# Fitting a nanobody to a RelE/ParE family toxin

The surface this nanobody covers consists of a strand near the target's N-terminus, the loop that follows it, and parts of the neighbouring helices and strands. The target is a RelE/ParE family toxin from a type II toxin-antitoxin system of Alphaproteobacteria.

Target sequence: MWTVLYYNDRVRREIEEWPVGIYADFLRLVEWLEAEGLDLRMPHSRAMSGGLFELRCKGPEGIGRAFYCTQVGRELVILHSIVKKSQATPDRDLKLARRRLKEVQS

Starting nanobody: EVQLVESGGGLVQPGGSLRLSCAASGFTFSDYAMSWVRQAPGKGLEWVAVISDNSDYIDYVDSVKGRFTISRDNAKKSLYLQMNSLRAEDTAVYYCARVFFRVGVPGRPSSDVRGQGTLVTVSS

Predicted structure:
Amino acid sequence: MWTVLYYNDRVRREIEEWPVGIYADFLRLVEWLEAEGLDLRMPHSRAMSGGLFELRCKGPEGIGRAFYCTQVGRELVILHSIVKKSQATPDRDLKLARRRLKEVQS
Amino acid sequence: EVQLVESGGGLVQPGGSLRLSCAASGFTFSDYAMSWVRQAPGKGLEWVAVISDNSDYIDYVDSVKGRFTISRDNAKKSLYLQMNSLRAEDTAVYYCARVFFRVGVPGRPSSDVRGQGTLVTVSS
Repeated sequence: MWTVLYYNDRVRREIEEWPVGIYADFLRLVEWLEAEGLDLRMPHSRAMSGGLFELRCKGPEGIGRAFYCTQVGRELVILHSIVKKSQATPDRDLKLARRRLKEVQS
Repeated sequence: EVQLVESGGGLVQPGGSLRLSCAASGFTFSDYAMSWVRQAPGKGLEWVAVISDNSDYIDYVDSVKGRFTISRDNAKKSLYLQMNSLRAEDTAVYYCARVFFRVGVPGRPSSDVRGQGTLVTVSS
């Protein structure tokens, strides 16, 4: 069983403000993450090199992406999130997620 | 590096008051919820109070409700605990901590204790 944590209160707040259908899917996928950890695969999660993973959330309102990594003690940390109007993830969001990953695992 | 420095403890009579302070550095204070936890002699850690990053959510352990007030000043990177109507059972080392919320689970968050704490002794 894995524990899933928010990186900080700002990340928590931003995800809790997602459109309700996308947020509901996020919560469902987190329950699956708690059970499976790094074994969760496409289409629900994508490994993105360097220990970064992408949780792929969908609802009637659109799509959300939550980036996460592992931490000691069977913990998964949600580093950053976006609600997308397109399929592409902006470079600045990826850079932020990777910076936070480095901090968490340092 | 993350640093949390507690101050304001001391010896006080029952019914008295103290105000604890916590100075934070090495992280973006305004992005984190914060808490006070305490450890009585010979006991484990007990959560006391929590405050969200913008102070819109505040909660206390039942034993201190109505007597203690948590507050923060994000501009000064400081966390406070005003303790009124102190009792002998409030005697403890008090620590401030960053808070990490678990996804989907309401209730008590995970507290990251880093400092040396500040001793509060309530003695009749």

Every structure here, like every gain, loss or tie, is a computational estimate and not a measurement. Residues are numbered sequentially along each chain, with no antibody numbering scheme. Each design mutates the parent, meaning the best binder so far.

## 1. D31Q and V103M

The binder's Asp31, in CDR1, makes a backbone hydrogen bond with target Asp9 and a salt bridge with Arg10. In CDR3, Val103 pairs its backbone with target Val4 and nestles among Val4, Tyr6, Phe26 and Val30. How would D31Q with V103M change the interaction?

Result: It is predicted to weaken greatly, and no reliable pose emerges. Losing a charge or lengthening a packed side chain could each be responsible.

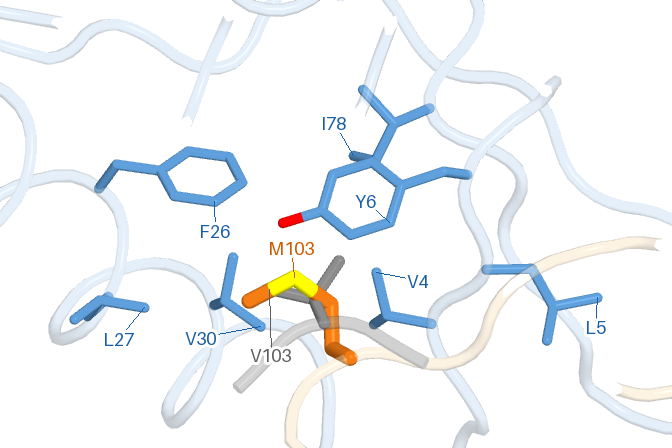
V103M beside target Val4, Tyr6, Phe26 and Val30, with the old side chain gray, the new one orange and target residues blue. These views use one predicted model apiece and draw its polar contacts as dashes; only those that persist from model to model count as bonds in the text.

## 2. S52E and D53K

In CDR2, Ser52 grazes target Asp9. The binder's Asp53 hydrogen-bonds to Asp9, despite their like charges, and forms a salt bridge with target Arg13. Do S52E and D53K raise binding?

Result: They don't; they lower predicted binding and leave the pose uncertain. Lysine near Arg13 and glutamate near Asp9 may both meet repulsion.

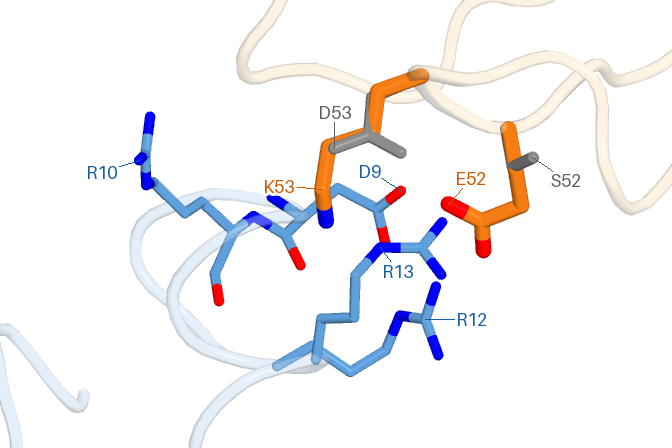
S52E and D53K laid onto the parent's pose, near target Asp9, Arg10, Arg12 and Arg13.

## 3. D31N and F101E

Binder Asp31 pairs with target Arg10. Phe101, in CDR3, bonds backbone to backbone with target Tyr6 and rests against Asp9 and Arg12. Do D31N and F101E affect binding?

Result: They seem to: modelled binding weakens, with no dependable pose. Glutamate would replace a broad ring with a negative charge near Asp9, but either mutation could be the cause.

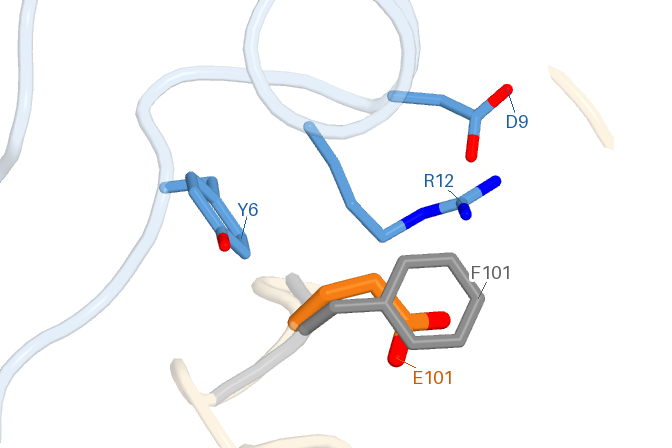
F101E with target Tyr6, Asp9 and Arg12.

## 4. D31N

Asparagine keeps roughly the shape of binder Asp31 but lacks the charge that attracts target Arg10. If we introduce D31N alone, does binding go down?

Result: Yes, predicted binding drops, and the binder cannot be placed with confidence. So small a change suggests that the charge helps in this parent.

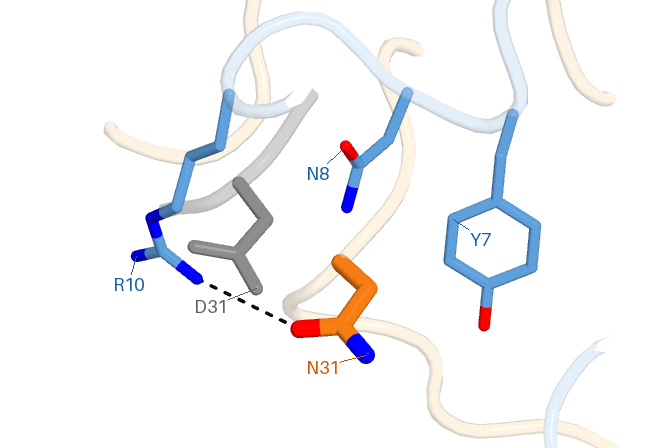
D31N with target Tyr7, Asn8 and Arg10.

## 5. D31L and A33V

In CDR1, Asp31 engages target Asp9 and Arg10, while the small Ala33 lies against Asp9. Does the design with D31L and A33V retain less affinity than the parent?

Result: Yes, it is expected to retain less, and its pose is unresolved. Two larger nonpolar groups may suit this charged patch poorly.

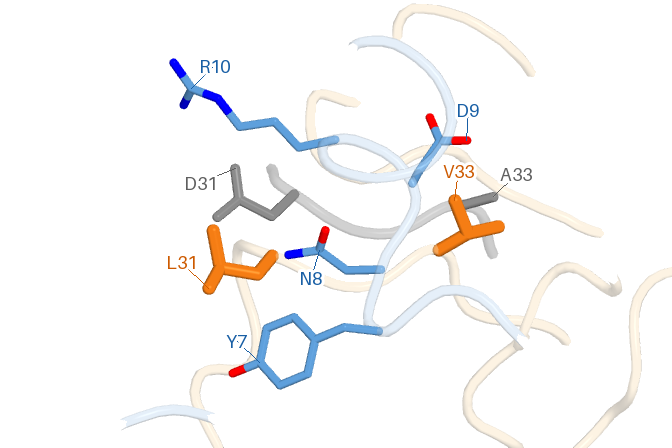
D31L and A33V with target Tyr7, Asn8, Asp9 and Arg10.

## 6. S52N and D53K

Binder Ser52 sits at the edge of target Asp9, and binder Asp53 pairs with target Arg13. How would S52N with D53K change the interaction?

Result: It would weaken sharply in the prediction, with no trustworthy pose. Both designs containing Lys53 lose ground, which fits repulsion from Arg13, although D53K is never tested alone.

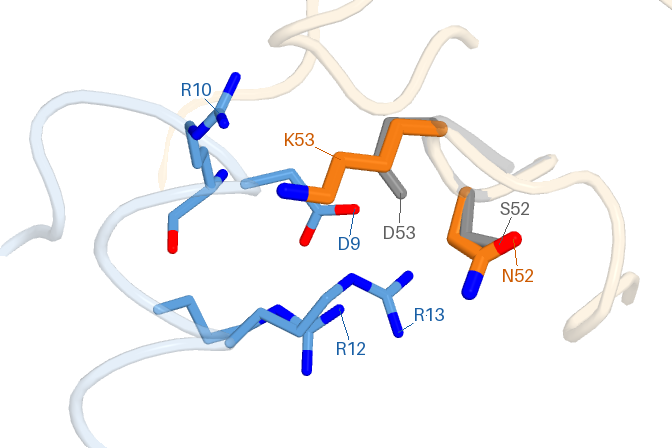
S52N and D53K laid onto the parent's pose, near target Asp9, Arg10, Arg12 and Arg13.

## 7. D31S and V103D

Binder Asp31 holds the salt bridge to target Arg10, and binder Val103 occupies the hydrophobic patch around target Phe26. Do D31S and V103D raise binding?

Result: They don't; computed binding falls steeply, and the pose is unclear. Burying a carboxylate among nonpolar residues is probably costly, and serine also gives up the charge at position 31.

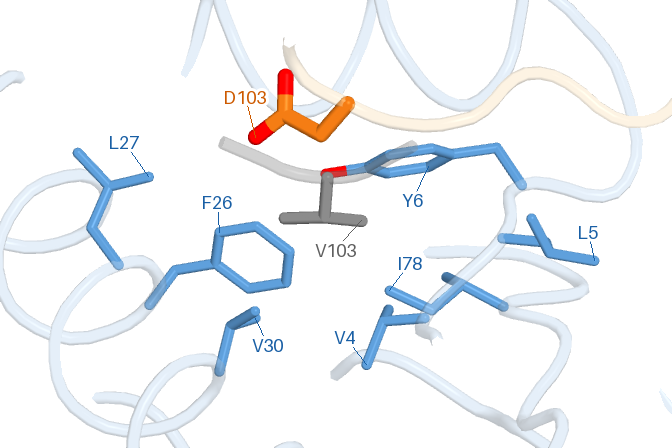
V103D with target Val4, Tyr6, Phe26 and Val30.

## 8. A33Y and R102Y

Binder Ala33 touches target Asp9. Arg102, in CDR3, lies along target Thr3 and Leu5 and forms a salt bridge with Glu34. Do A33Y and R102Y affect binding?

Result: They don't appear to; predicted binding is about level, so the parent stays. Tyr33 hydrogen-bonds to Asp9, while Tyr102 keeps the packing but loses the salt bridge. The pose shifts and rearranges the CDR1 contacts, so gains and losses may cancel.

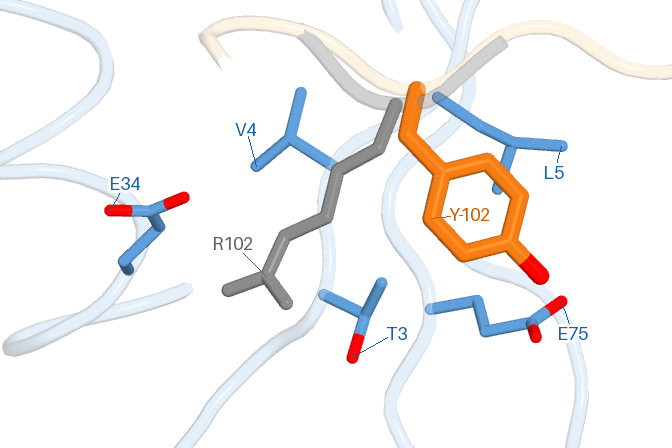
R102Y with target Thr3, Leu5 and Glu34.

## 9. S52H

Binder Ser52 makes only glancing contact with target Asp9. If we introduce S52H, does binding go down?

Result: No, it holds roughly steady in the model, and the mutation is not kept. His52 merely brushes target Asp9, Arg12 and Arg13, probably too lightly to matter.

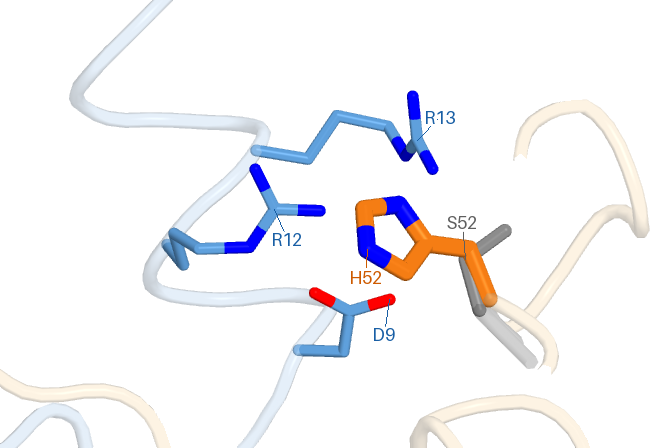
S52H with target Asp9, Arg12 and Arg13.

## 10. D31Y and F101L

Binder Asp31 pairs with target Arg10, and binder Phe101 covers target Asp9 and Arg12. Does the design with D31Y and F101L retain less affinity than the parent?

Result: No, its predicted affinity is about the same, and the parent stays. Tyr31 leans on Arg10, Leu101 still reaches Arg12, and both keep their backbone bonds. Binder Asn54 also meets target Arg13. The new packing may make up for the lost salt bridge.

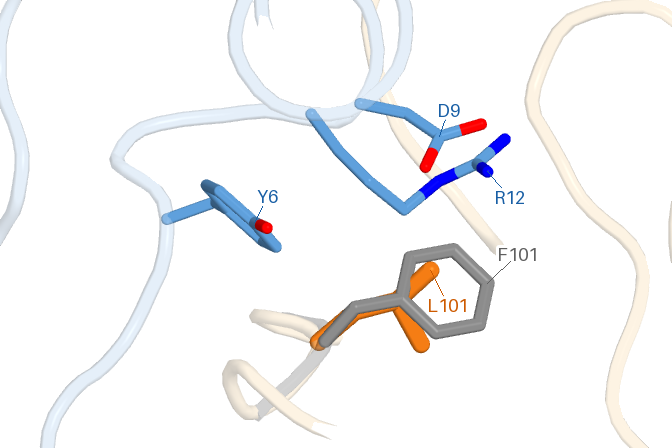
F101L with target Tyr6, Asp9 and Arg12.

## 11. D56P and V103F

Asp56, in CDR2, hardly reaches target Arg13, while binder Val103 contacts target Val4, Tyr6, Phe26 and Val30. How would D56P with V103F change the interaction?

Result: It is predicted to strengthen, and this design becomes the parent. Phe103 keeps valine's contacts and adds target Leu27, whereas Pro56 has no lasting contact. The pose shifts: binder Thr28 hydrogen-bonds to target Arg99 and Glu103, and binder Asp31 trades its bond with target Asp9 for one with Tyr7. Fuller packing or a stiffer CDR2 could explain the gain.

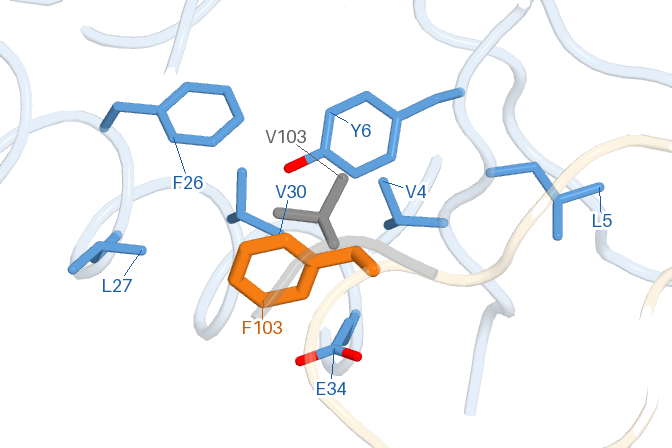
V103F with target Val4, Tyr6, Phe26, Leu27 and Val30.

## 12. F100R and F103V

In this parent, CDR3's Phe100 rests on target Leu5, Tyr7 and Val104, and its Phe103 spans the hydrophobic patch. Does F100R, with the reversal F103V, raise binding?

Result: It does, by prediction, and this is the new parent, still carrying Pro56. Binder Arg100 lies against target Tyr6 and Tyr7 and hydrogen-bonds to the Tyr7 backbone. Val103 gives up Leu27 and Thr28 loses its bonds, but Asp31 gains backbone bonds with target Asp9 and Arg10. Arginine may help by combining a long packing surface with a polar tip, though its effect is not isolated.

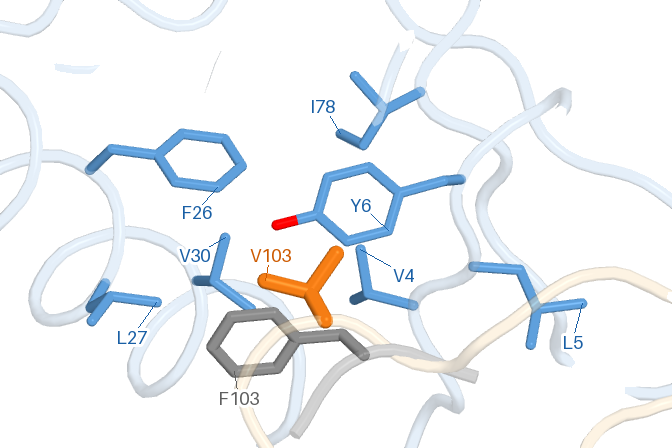
F103V with target Val4, Tyr6, Phe26, Leu27 and Val30.

## 13. D31Y and R100Y

Binder Asp31 now holds target Asp9 and Arg10, and binder Arg100 bonds to target Tyr7. Do D31Y and R100Y affect binding?

Result: They seem to: computed binding weakens greatly, with no credible pose. Tyr31 is tolerated in design 10, so the cause may be the loss of arginine, or a greater reliance on Asp31 in this parent.

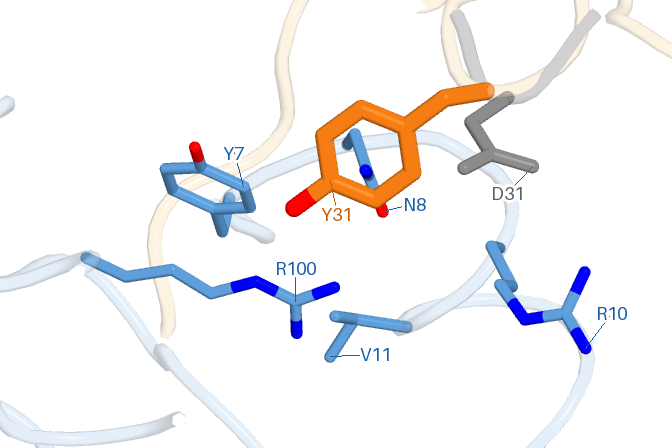
D31Y laid onto the parent's pose, near target Tyr7, Asn8 and Arg10.

## 14. F101I and V103Y

Binder Phe101 lies over target Asp9 and Arg12, and binder Val103 reaches target Phe26 in the hydrophobic patch. If we introduce F101I and V103Y, does binding go down?

Result: Yes, it is expected to drop. Both backbone bonds survive, but Ile101 loses Asp9, and Tyr103 exchanges Phe26 for target Leu27 and Glu34. Isoleucine may cover too little surface, or tyrosine's hydroxyl may fit the patch poorly.

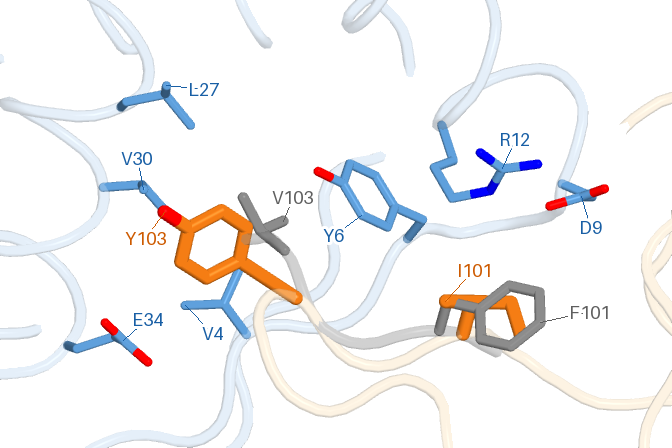
F101I and V103Y with target Val4, Tyr6, Asp9, Arg12, Leu27 and Glu34.

## 15. R102S and G104R

In the parent's CDR3, Arg102 lies along target Thr3 and Leu5, and Gly104 just skims target Leu27. Does the design with R102S and G104R retain less affinity?

Result: No, modelled affinity is much the same, and neither mutation is kept. Ser102 makes little contact, while Arg104 meets target Val30 and Glu31 and forms a salt bridge with Glu34. One arginine may be compensating for the other.

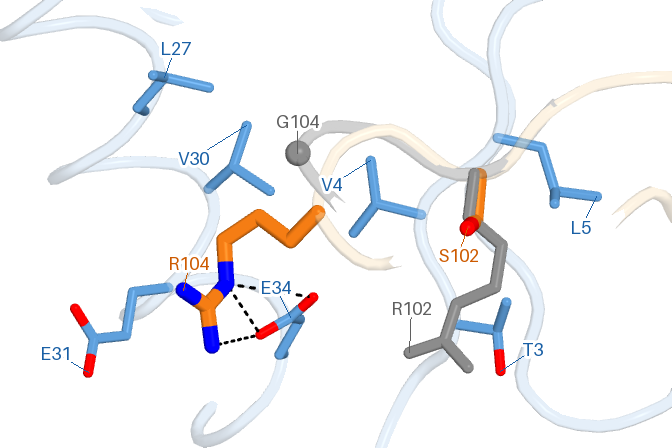
R102S and G104R with target Thr3, Leu5, Val30, Glu31 and Glu34.

## 16. P109V

Pro109, further along CDR3, has no consistent contact with the target. How would P109V change the interaction?

Result: It is predicted to strengthen, and Val109 is carried forward. Valine makes no steady contact either, though binder Val103 now also touches target Leu5. The contacts say little about the cause; removing proline may let the loop settle better.

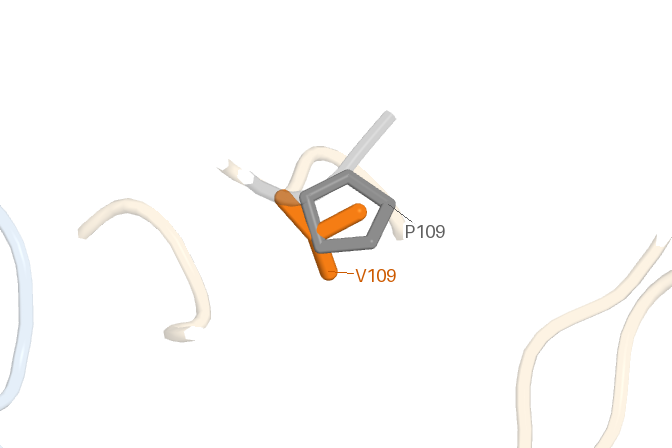
P109V, with no target residue near enough to be drawn.

## 17. F101L and S110G

Binder Phe101 covers target Asp9 and Arg12. Ser110, also in CDR3, touches target Leu5 and hydrogen-bonds to Glu75. Do F101L and S110G raise binding?

Result: They don't; predicted binding is far lower. Leu101 keeps only its backbone bond, and Gly110 loses Glu75. Binder Tyr32 also loses a bond to target Tyr7, and Val103 leaves Leu5. Leu101 is tolerated in design 10, which casts suspicion on the flexible glycine, but that design has a different parent and partner mutation.

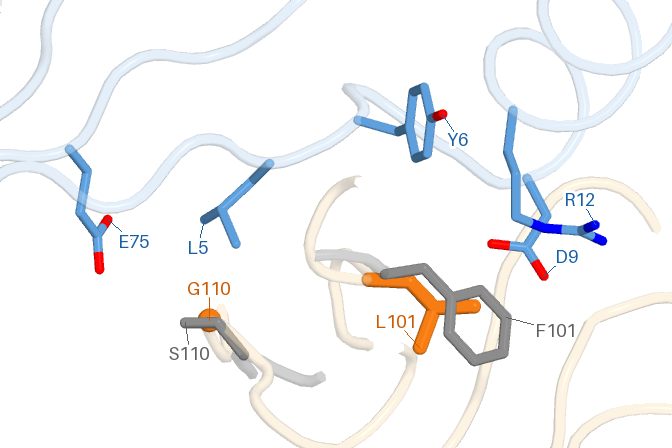
F101L and S110G with target Leu5, Tyr6, Asp9, Arg12 and Glu75.

## 18. F101G

Binder Phe101 offers its backbone to target Tyr6 and its packing surface to Asp9 and Arg12. Does F101G affect binding?

Result: It seems to: modelled binding weakens severely, and no clear pose remains. Glycine can still make backbone bonds, so the likely costs are lost packing and a looser loop.

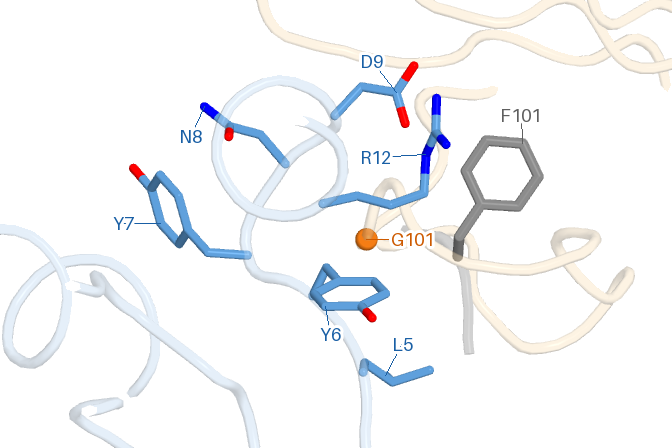
F101G laid onto the parent's pose, near target Tyr6, Asp9 and Arg12.

## What this target wants from a binder

The best overall is design 16, which differs from the start by D56P, F100R and P109V. It is predicted to bind far better than the start, with a confidently modelled interface.

Final nanobody: EVQLVESGGGLVQPGGSLRLSCAASGFTFSDYAMSWVRQAPGKGLEWVAVISDNSPYIDYVDSVKGRFTISRDNAKKSLYLQMNSLRAEDTAVYYCARVRFRVGVPGRVSSDVRGQGTLVTVSS

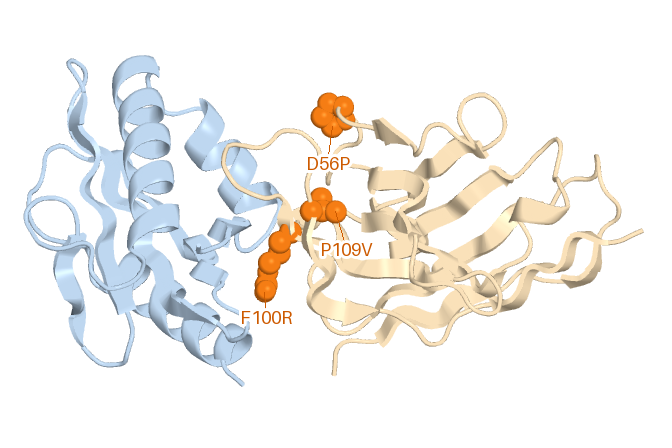
The final complex, with the target pale blue, the binder pale orange and the side chains of D56P, F100R and P109V as orange spheres.

The predictions favor a CDR3 that runs along the target's strand, with backbone bonds from binder positions 101 and 103 to target Tyr6 and Val4. Position 101 does best with a bulky hydrophobic side chain such as phenylalanine. Position 103 suits valine or phenylalanine against the patch around target Phe26 and Val30. In the best design, binder Arg100 bonds to target Tyr7 and binder Ser110 to target Glu75, while binder Arg98 and Arg102 pair with target Glu103 and Glu34, respectively. Arg102 appears replaceable when other contacts are added.

Facing the target's Arg10 and Arg13, the predictions favor aspartates at binder positions 31 and 53, although tyrosine at 31 is tolerated in one setting. Residues without steady contacts count too: valine is favored over proline at 109, and Pro56 is present in every improved design.

The predictions argue against glycine at 101 and asparagine at 31. Less directly, because these come in pairs of mutations, they also disfavor lysine at 53, glutamate or isoleucine at 101, glycine at 110, and aspartate, methionine or tyrosine at 103.